# Shaping a minibinder against a DUF2200 protein

The target is a DUF2200 domain-containing protein from Sphingobacteriaceae, possibly just one domain of it. Its site combines helical surfaces with loops near the start and middle of the chain.

Target sequence: MDNTRVYKMSFAGVYPHYIQKAEKKGRTKAEVDEIIYWLTGYDEDALQQHLDDKTNFETFFAQAPQINPNVSKITGVICGYRVEEIEDKLMQKIRYLDKLVDELAKGKTMEKILRK

Starting binder, 64 residues: MEELKKELEALKQKFDRIMEEGNPSEETVKRLLKTFEELGKRVGAEDYEEIRMQKDWVRWLFLD

Here is the predicted structure of the unmutated complex.
Amino acid sequence: MDNTRVYKMSFAGVYPHYIQKAEKKGRTKAEVDEIIYWLTGYDEDALQQHLDDKTNFETFFAQAPQINPNVSKITGVICGYRVEEIEDKLMQKIRYLDKLVDELAKGKTMEKILRK
Amino acid sequence: MEELKKELEALKQKFDRIMEEGNPSEETVKRLLKTFEELGKRVGAEDYEEIRMQKDWVRWLFLD
């Protein structure tokens, strides 16, 4: 099993698990969606279209209208690696999403999560 | 070597099945994590790191 496997997984396959993780900690689907919009530039309709189409992670991020330029302010460890040190750009974007969802689940405010 | 390749493919298929479940049980996830750990001990250092990364992601996603 290697890193390229996650690239071919559908975003829709993982998305409910992000929602469940947040909800178990008292946060909401709406907050997870706002993180996705902030990170990718997608709106509600575009996100839903990708979910319906079962778009894989590689295409999901490749078609993002604009990766938020403030991702450079996301630092710290997720899954044993510092996110700012990840060299593979697609993996880094996936880990940015994971890091922000982790912060949500740990109680950080949306103001602090959505870097300005 | 050929037995390890079969076990790694079975792990891949089990991982895919669990990701497709709407609400996998904690027991099912823990069993998957144990398989990741056991196979990770049998591979070389570079492959170990990739297996560890996947194991940690699954634990984070479903259990943490």
């Amino acid at each position: 099993m290697d890193n390229t496997r996650v690239y071919k997984m559908s975003f829709a396959g993982v998305y409910p698990h992000y929602i469940q993780k947040a909800e178990k900690k008292g946060r909401t689907k709406a907050e997870v969606d706002e993180i996705i919009y902030w990170l990718t530039g997608y709106d509600e309709d575009a996100l839903q279209q990708h979910l319906d189409d079962k778009t894989n992670f590689e295409t999901f991020f490749a078609q993002a209208p604009q990766i938020n330029p403030n991702v450079s302010k996301i630092t710290g460890v997720i899954c044993g690696y510092r996110v700012e040190e990840i060299e593979d750009k697609l993996m880094q974007k996936i880990r940015y999403l994971d890091k922000l969802v982790d912060e949500l689940a740990k109680g950080k405010t949306m103001e602090k999560i959505l870097r300005k | 070597m050929e037995e390890l390749k079969k076990e790694l493919e079975a792990l891949k298929q089990k991982f895919d099945r669990i990701m497709e479940e709407g609400n996998p049980s904690e027991e099912t996830v823990k069993r998957l994590l144990k398989t990741f750990e056991e196979l990770g001990k049998r591979v070389g250092a570079e492959d170990y790191e990739e297996i560890r990364m996947q194991k940690d992601w699954v634990r984070w996603l479903f259990l943490d």

Nothing here is measured in a laboratory: structures and outcomes alike are computed. Every mutation is in the binder, and each trial is compared with the reference, the best design so far.

## Trial 1

With asparagine in place of Asp16, arginine in place of Met19 and aspartate in place of Glu21, how does predicted binding compare with the starting design's? It is far worse.

Asn16, being neutral, loses the first helix's salt bridge to target Arg5, a plausible cause. Arg19 preserves methionine's contacts with target Met9 and His17, while Asp21 gives up only a faint touch.

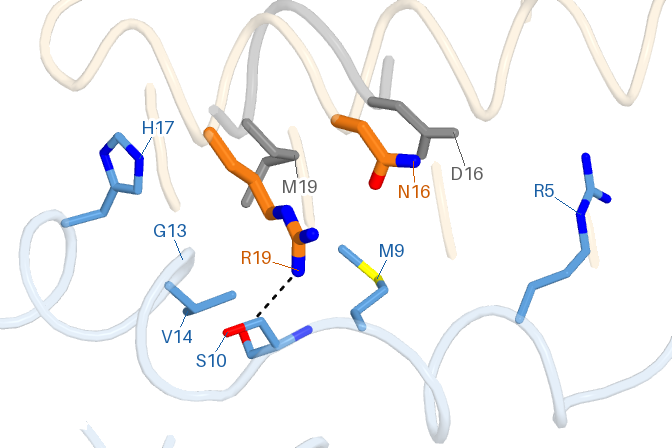
Arginine at 19 and asparagine at 16 near target Arg5, Met9 and His17, with old side chains gray, new ones orange and target residues blue. Each close-up shows one of several predicted models, with close polar atoms joined by dashes; only those that persist from model to model count as bonds in the text.

## Trial 2

Do glutamine in place of Glu21, threonine in place of Pro24 and asparagine in place of Leu61 reduce the modelled hold? Yes, greatly.

The two loop positions had little contact to lose. Leu61, in the third helix, rests against target His17 and Tyr18, which polar asparagine only grazes, so lost hydrophobic packing may be responsible.

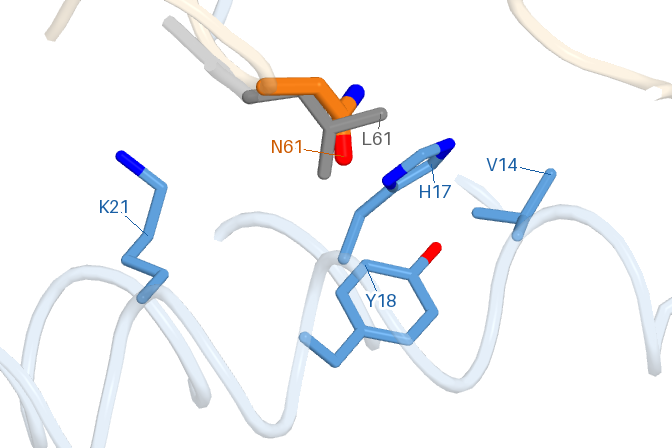
Asparagine at 61 with target Val14, His17 and Tyr18.

## Trial 3

Do proline in place of Gly22 and leucine in place of Phe62 make a weaker predicted binder? No, a far stronger one, which becomes the reference.

Leu62 leans on target His17 as phenylalanine did, and Pro22 stays at the fringe. Elsewhere, binder Glu9 gains a salt bridge to target Arg5, and binder Glu20 reaches the target's Ser10 backbone and Gly13. Proline may stiffen the loop helpfully, but neither mutation is tested alone.

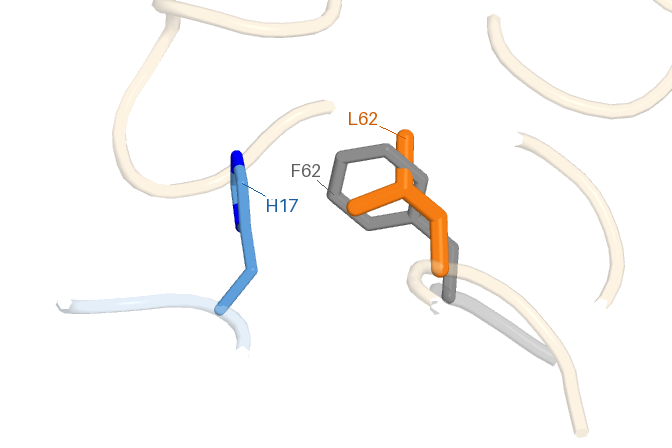
Leucine at 62 with target His17.

## Trial 4

Would tyrosine in place of Leu8 and phenylalanine in place of Glu50 improve the binder? Probably not; it looks far worse.

The rings find new contacts at the tip of the target chain, Tyr8 with Met1 and Phe50 with Asp2 and Asn3. Binder Glu9 and Glu20 lose their recent gains, apparently a poor trade.

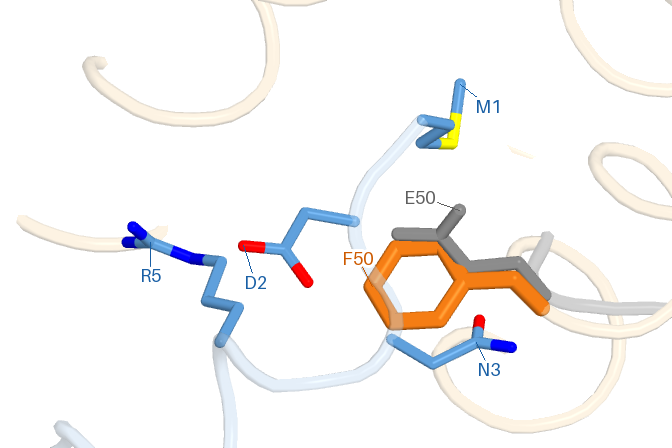
Phenylalanine at 50 with target Met1, Asp2, Asn3 and Arg5.

## Trial 5

Following serine in place of Asp16, valine in place of Pro24 and serine in place of Leu61, how does the binder compare? It is predicted to bind far worse.

Ser16 loses target Arg5, and Val24 loses target His17. Ser61 hydrogen-bonds to that histidine but leaves target Tyr18. The whole binder shifts, perhaps because it has lost anchors on two helices.

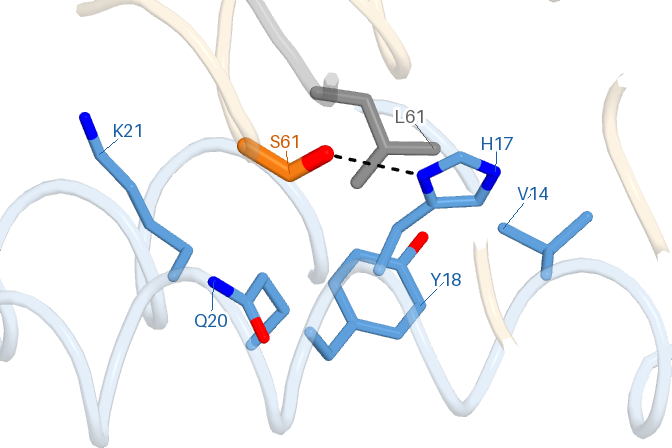
Serine at 61 with target His17, Tyr18 and Gln20.

## Trial 6

Is the computed hold reduced by methionine in place of Phe15, tyrosine in place of Glu21 and lysine in place of Trp57? Yes, severely, and no reliable complex emerges.

In the reference, Phe15 meets target Met9 and Glu21 makes a backbone hydrogen bond with target His17. Trp57 sits among target Val6, Met9, Val14, Phe57 and Arg95, hydrogen-bonding to Asp98. A slender, charged lysine probably cannot fill this largely hydrophobic pocket.

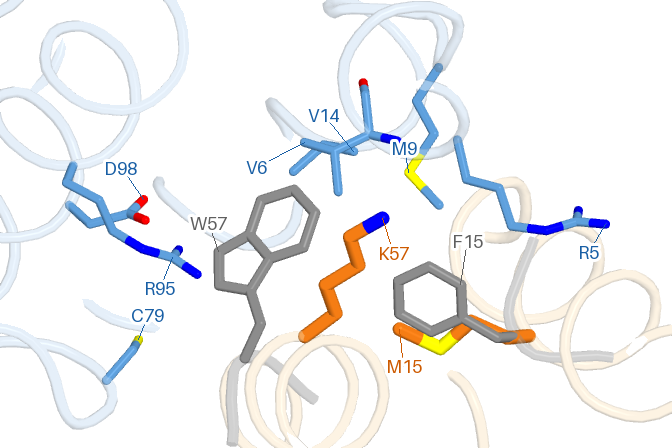
Lysine at 57 and methionine at 15, overlaid on the reference pose, with target Val6, Met9, Val14 and Asp98.

## Trial 7

Do glutamine in place of Glu20, aspartate in place of Glu21 and arginine in place of Asp56 weaken predicted binding? No, they strengthen it, giving a new reference.

Gln20 and Asp21 retain their hydrogen bonds to target Ser10 and His17. Asp56 met only target Cys79, whereas the longer arginine also lies against Tyr81 and hydrogen-bonds to the Gly80 backbone. That reach may explain the gain, though all three mutations arrive together.

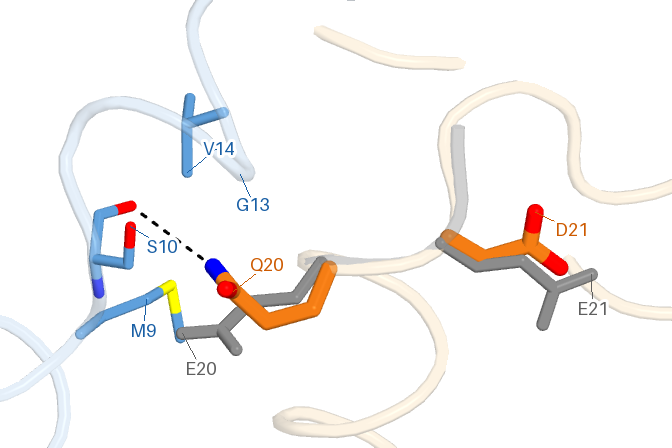
Glutamine at 20 and aspartate at 21 with target Ser10 and Gly13.

## Trial 8

Would isoleucine in place of Gln20, leucine in place of Asp21 and tyrosine in place of Glu46 help? Probably not; the prediction is far worse.

Ile20 loses target Ser10 and Gly13, and Leu21 loses the backbone bond to target His17. Tyr46 gains target Met1, evidently without compensating. This turn seems to suit polar side chains.

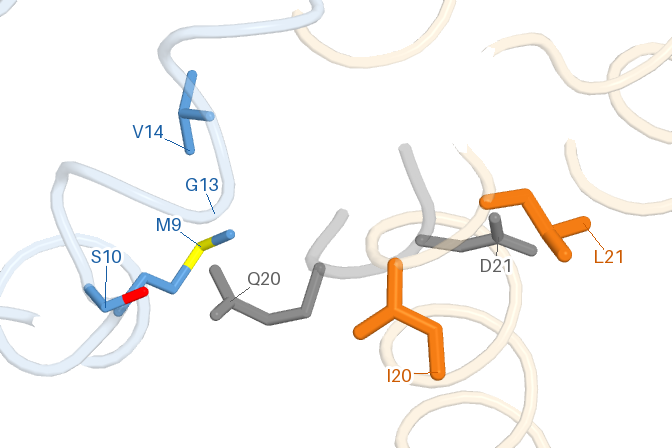
Isoleucine at 20 and leucine at 21 with target Ser10 and Gly13.

## Trial 9

With glutamate in place of Asp16, valine in place of Ile18 and alanine in place of Glu27, how does modelled binding compare? It is comparable, so the reference stays.

Unlike asparagine and serine, Glu16 keeps the charge and the salt bridge to target Arg5, and it also reaches target Met9. Positions 18 and 27 have little or no target contact.

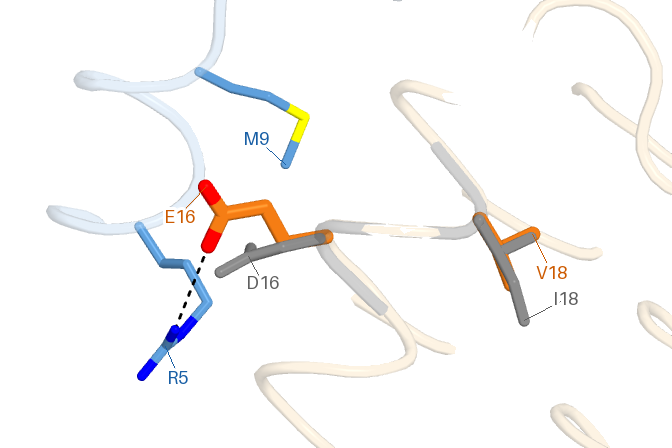
Glutamate at 16 and valine at 18 with target Arg5 and Met9.

## Trial 10

Do glutamate in place of Asp16, valine in place of Ile18 and phenylalanine in place of Glu50 loosen the predicted hold? No, it is about the same, and the reference stands.

The salt bridge survives again, and Phe50 settles against target Met1 without evident benefit. Its tolerance here casts suspicion on Tyr8 in trial 4, although the surrounding sequence differs.

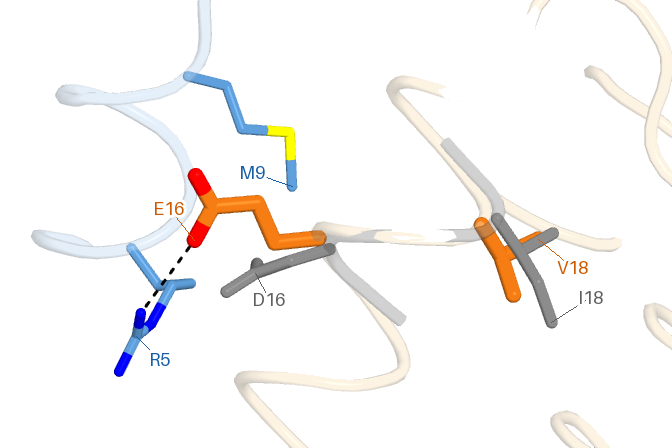
Glutamate at 16 and valine at 18 beside target Arg5 and Met9.

## Trial 11

Do histidine in place of Glu46 and threonine in place of Asp64 make a weaker predicted binder? Yes, far weaker, with no dependable placement on the target.

Glu46 only brushes target Met1, and the terminal Asp64 makes a backbone hydrogen bond with target Lys21. Losing negative charge near target lysines might matter, but these sparse contacts do not explain so large a drop.

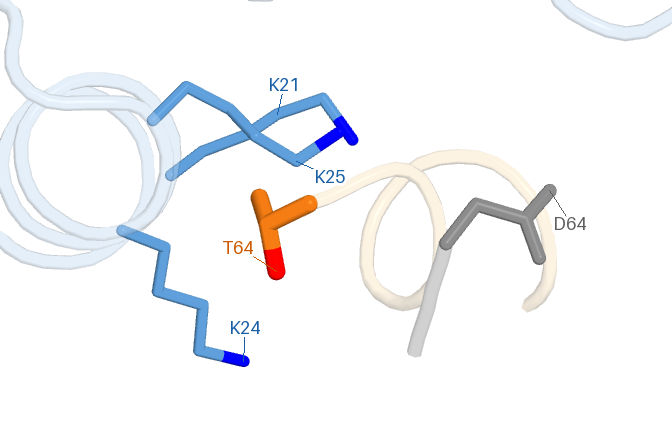
Threonine at 64, overlaid on the reference pose, with target Lys21, Lys24 and Lys25.

## Trial 12

Would glutamine in place of Glu9, isoleucine in place of Met19 and lysine in place of Arg56 improve the binder? Probably not; it looks worse.

Ile19 keeps methionine's contacts, but Gln9 loses the salt bridge to target Arg5. Lys56 retains only target Cys79, suggesting that arginine's broad guanidinium group offers more than charge. Either loss could contribute.

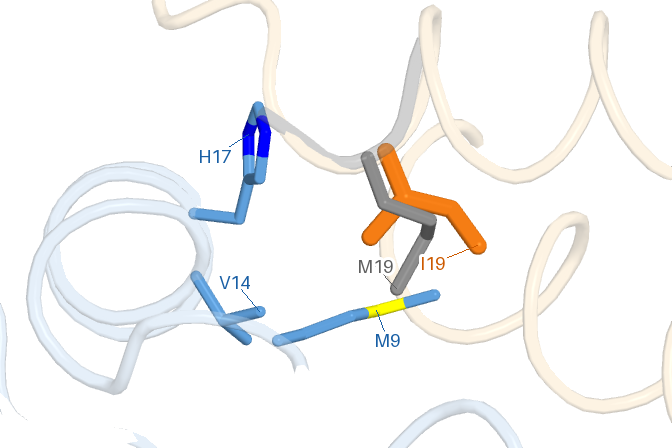
Isoleucine at 19 with target Met9, Val14 and His17.

## Trial 13

Following glutamine in place of Glu9, lysine in place of Glu49 and histidine in place of Leu61, how does the binder compare? It is expected to bind worse.

Gln9 again lets go of target Arg5, while Lys49 remains peripheral. His61 touches target Val14, His17 and Tyr18, but its polar ring may suit that patch less well than leucine.

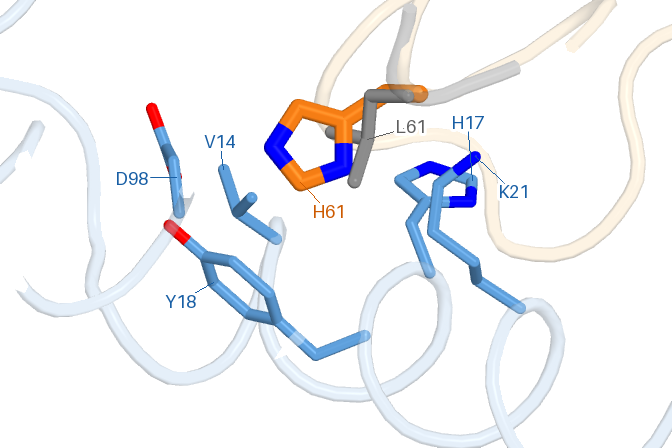
Histidine at 61 with target Val14, His17 and Tyr18.

## Trial 14

Do glutamine in place of Met53, asparagine in place of Trp60 and glutamine in place of Leu61 reduce the modelled hold? Yes, drastically, leaving no credible binding pose.

In the reference, Met53 contacts target Val6, Tyr81 and Met91. Trp60 nestles among target Tyr18, Lys21, Ile78, Cys79 and Val101, hydrogen-bonding to Asp102. Replacing both, along with Leu61, by polar amides probably dismantles the interface's hydrophobic center.

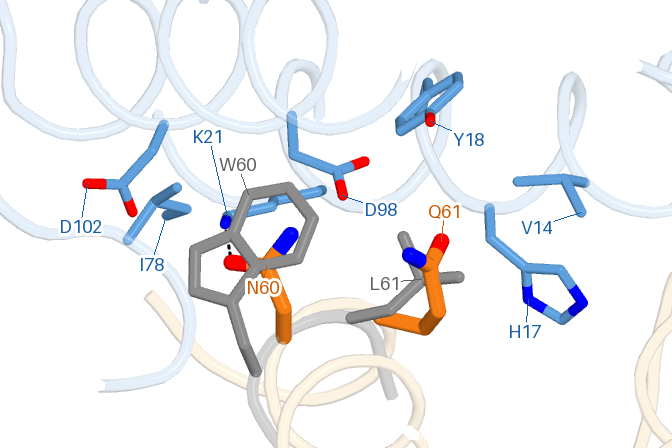
Asparagine at 60 and glutamine at 61 with target Tyr18, Lys21, Ile78 and Asp102.

## Trial 15

Do valine in place of Ile18 and lysine in place of Arg52 weaken predicted binding? No, it is essentially unchanged, and the reference remains.

Both mutations are conservative and lie at the margins. Before and after, position 18 just grazes target His17, and position 52 target Tyr81.

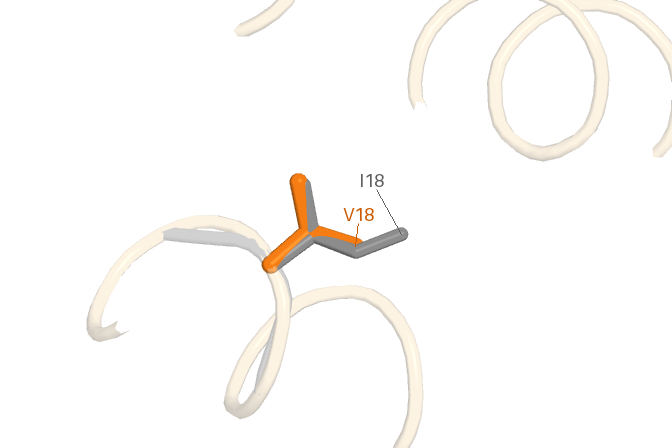
Valine at 18, with no target residue near enough to draw.

## Trial 16

Would lysine in place of Glu46 and valine in place of Leu61 make a better binder? Probably not; it is predicted to be worse.

Lys46 gives up a faint touch on target Met1. Val61 keeps target His17 but loses Tyr18, suggesting that reach matters alongside hydrophobicity. Binder Glu9 and Gln20 also lose polar links.

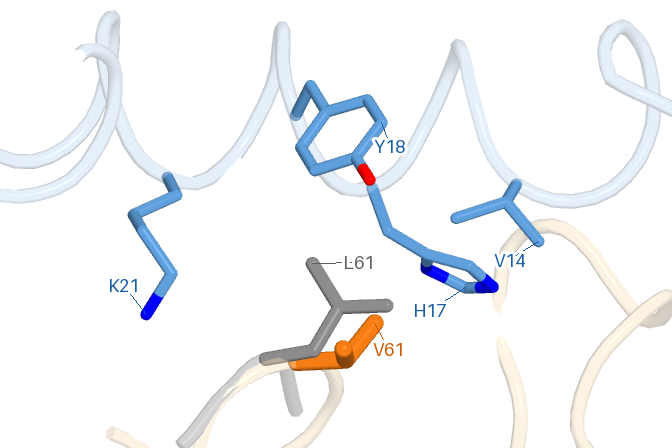
Valine at 61 with target His17 and Tyr18.

## Trial 17

With leucine in place of Lys12, isoleucine in place of Glu50 and proline in place of Leu61, how does predicted binding compare? It is far worse, and no convincing complex forms.

In the reference, Lys12 lies against target Arg5 and Glu50 is peripheral. Proline removes leucine's packing side chain and probably distorts the helix next to binder Trp60.

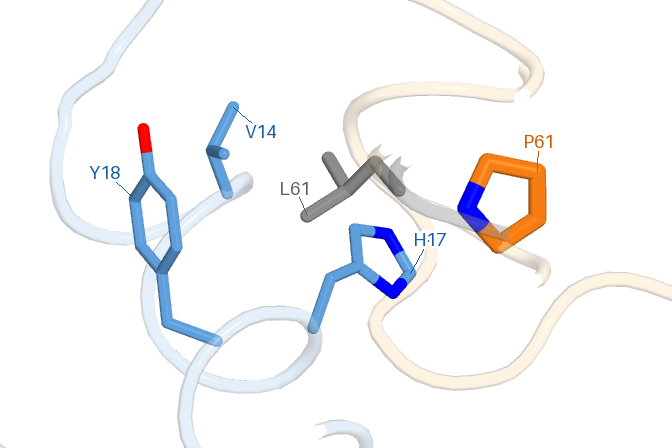
Proline at 61, overlaid on the reference pose, with target Val14, His17 and Tyr18.

## The best design and what this target wants

The best design comes from trial 7 and carries Gln20, Asp21, Pro22, Arg56 and Leu62. Its interface is confidently modelled, and its predicted binding is far better than the starting design's.

Final sequence: MEELKKELEALKQKFDRIMQDPNPSEETVKRLLKTFEELGKRVGAEDYEEIRMQKRWVRWLLLD

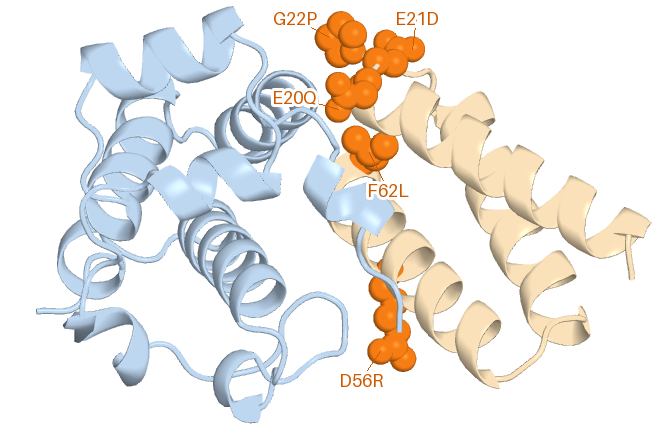
The whole final complex, target pale blue and binder pale orange, with side chains that differ from the start as orange spheres.

Mutations always came in groups, so each position's role is inferred. The predictions favor a hydrophobic third-helix face: binder Met53, Trp57 and Trp60, with the tryptophans hydrogen-bonding to target Asp98 and Asp102, and Leu61 against target His17 and Tyr18. Arginine at binder position 56 suits the target loop from Cys79 to Tyr81.

On the binder's first helix, they favor acids at 9 and 16 facing target Arg5, with Phe15 against target Met9. Polar residues at 20 and 21, followed by Pro22, suit the turn.

They disfavor neutralizing those acids, replacing the tryptophans with polar residues, or putting something shorter, polar or helix-breaking at 61. Asp64 is prudent to keep, while extra contacts with the tip of the target chain bring no predicted gain.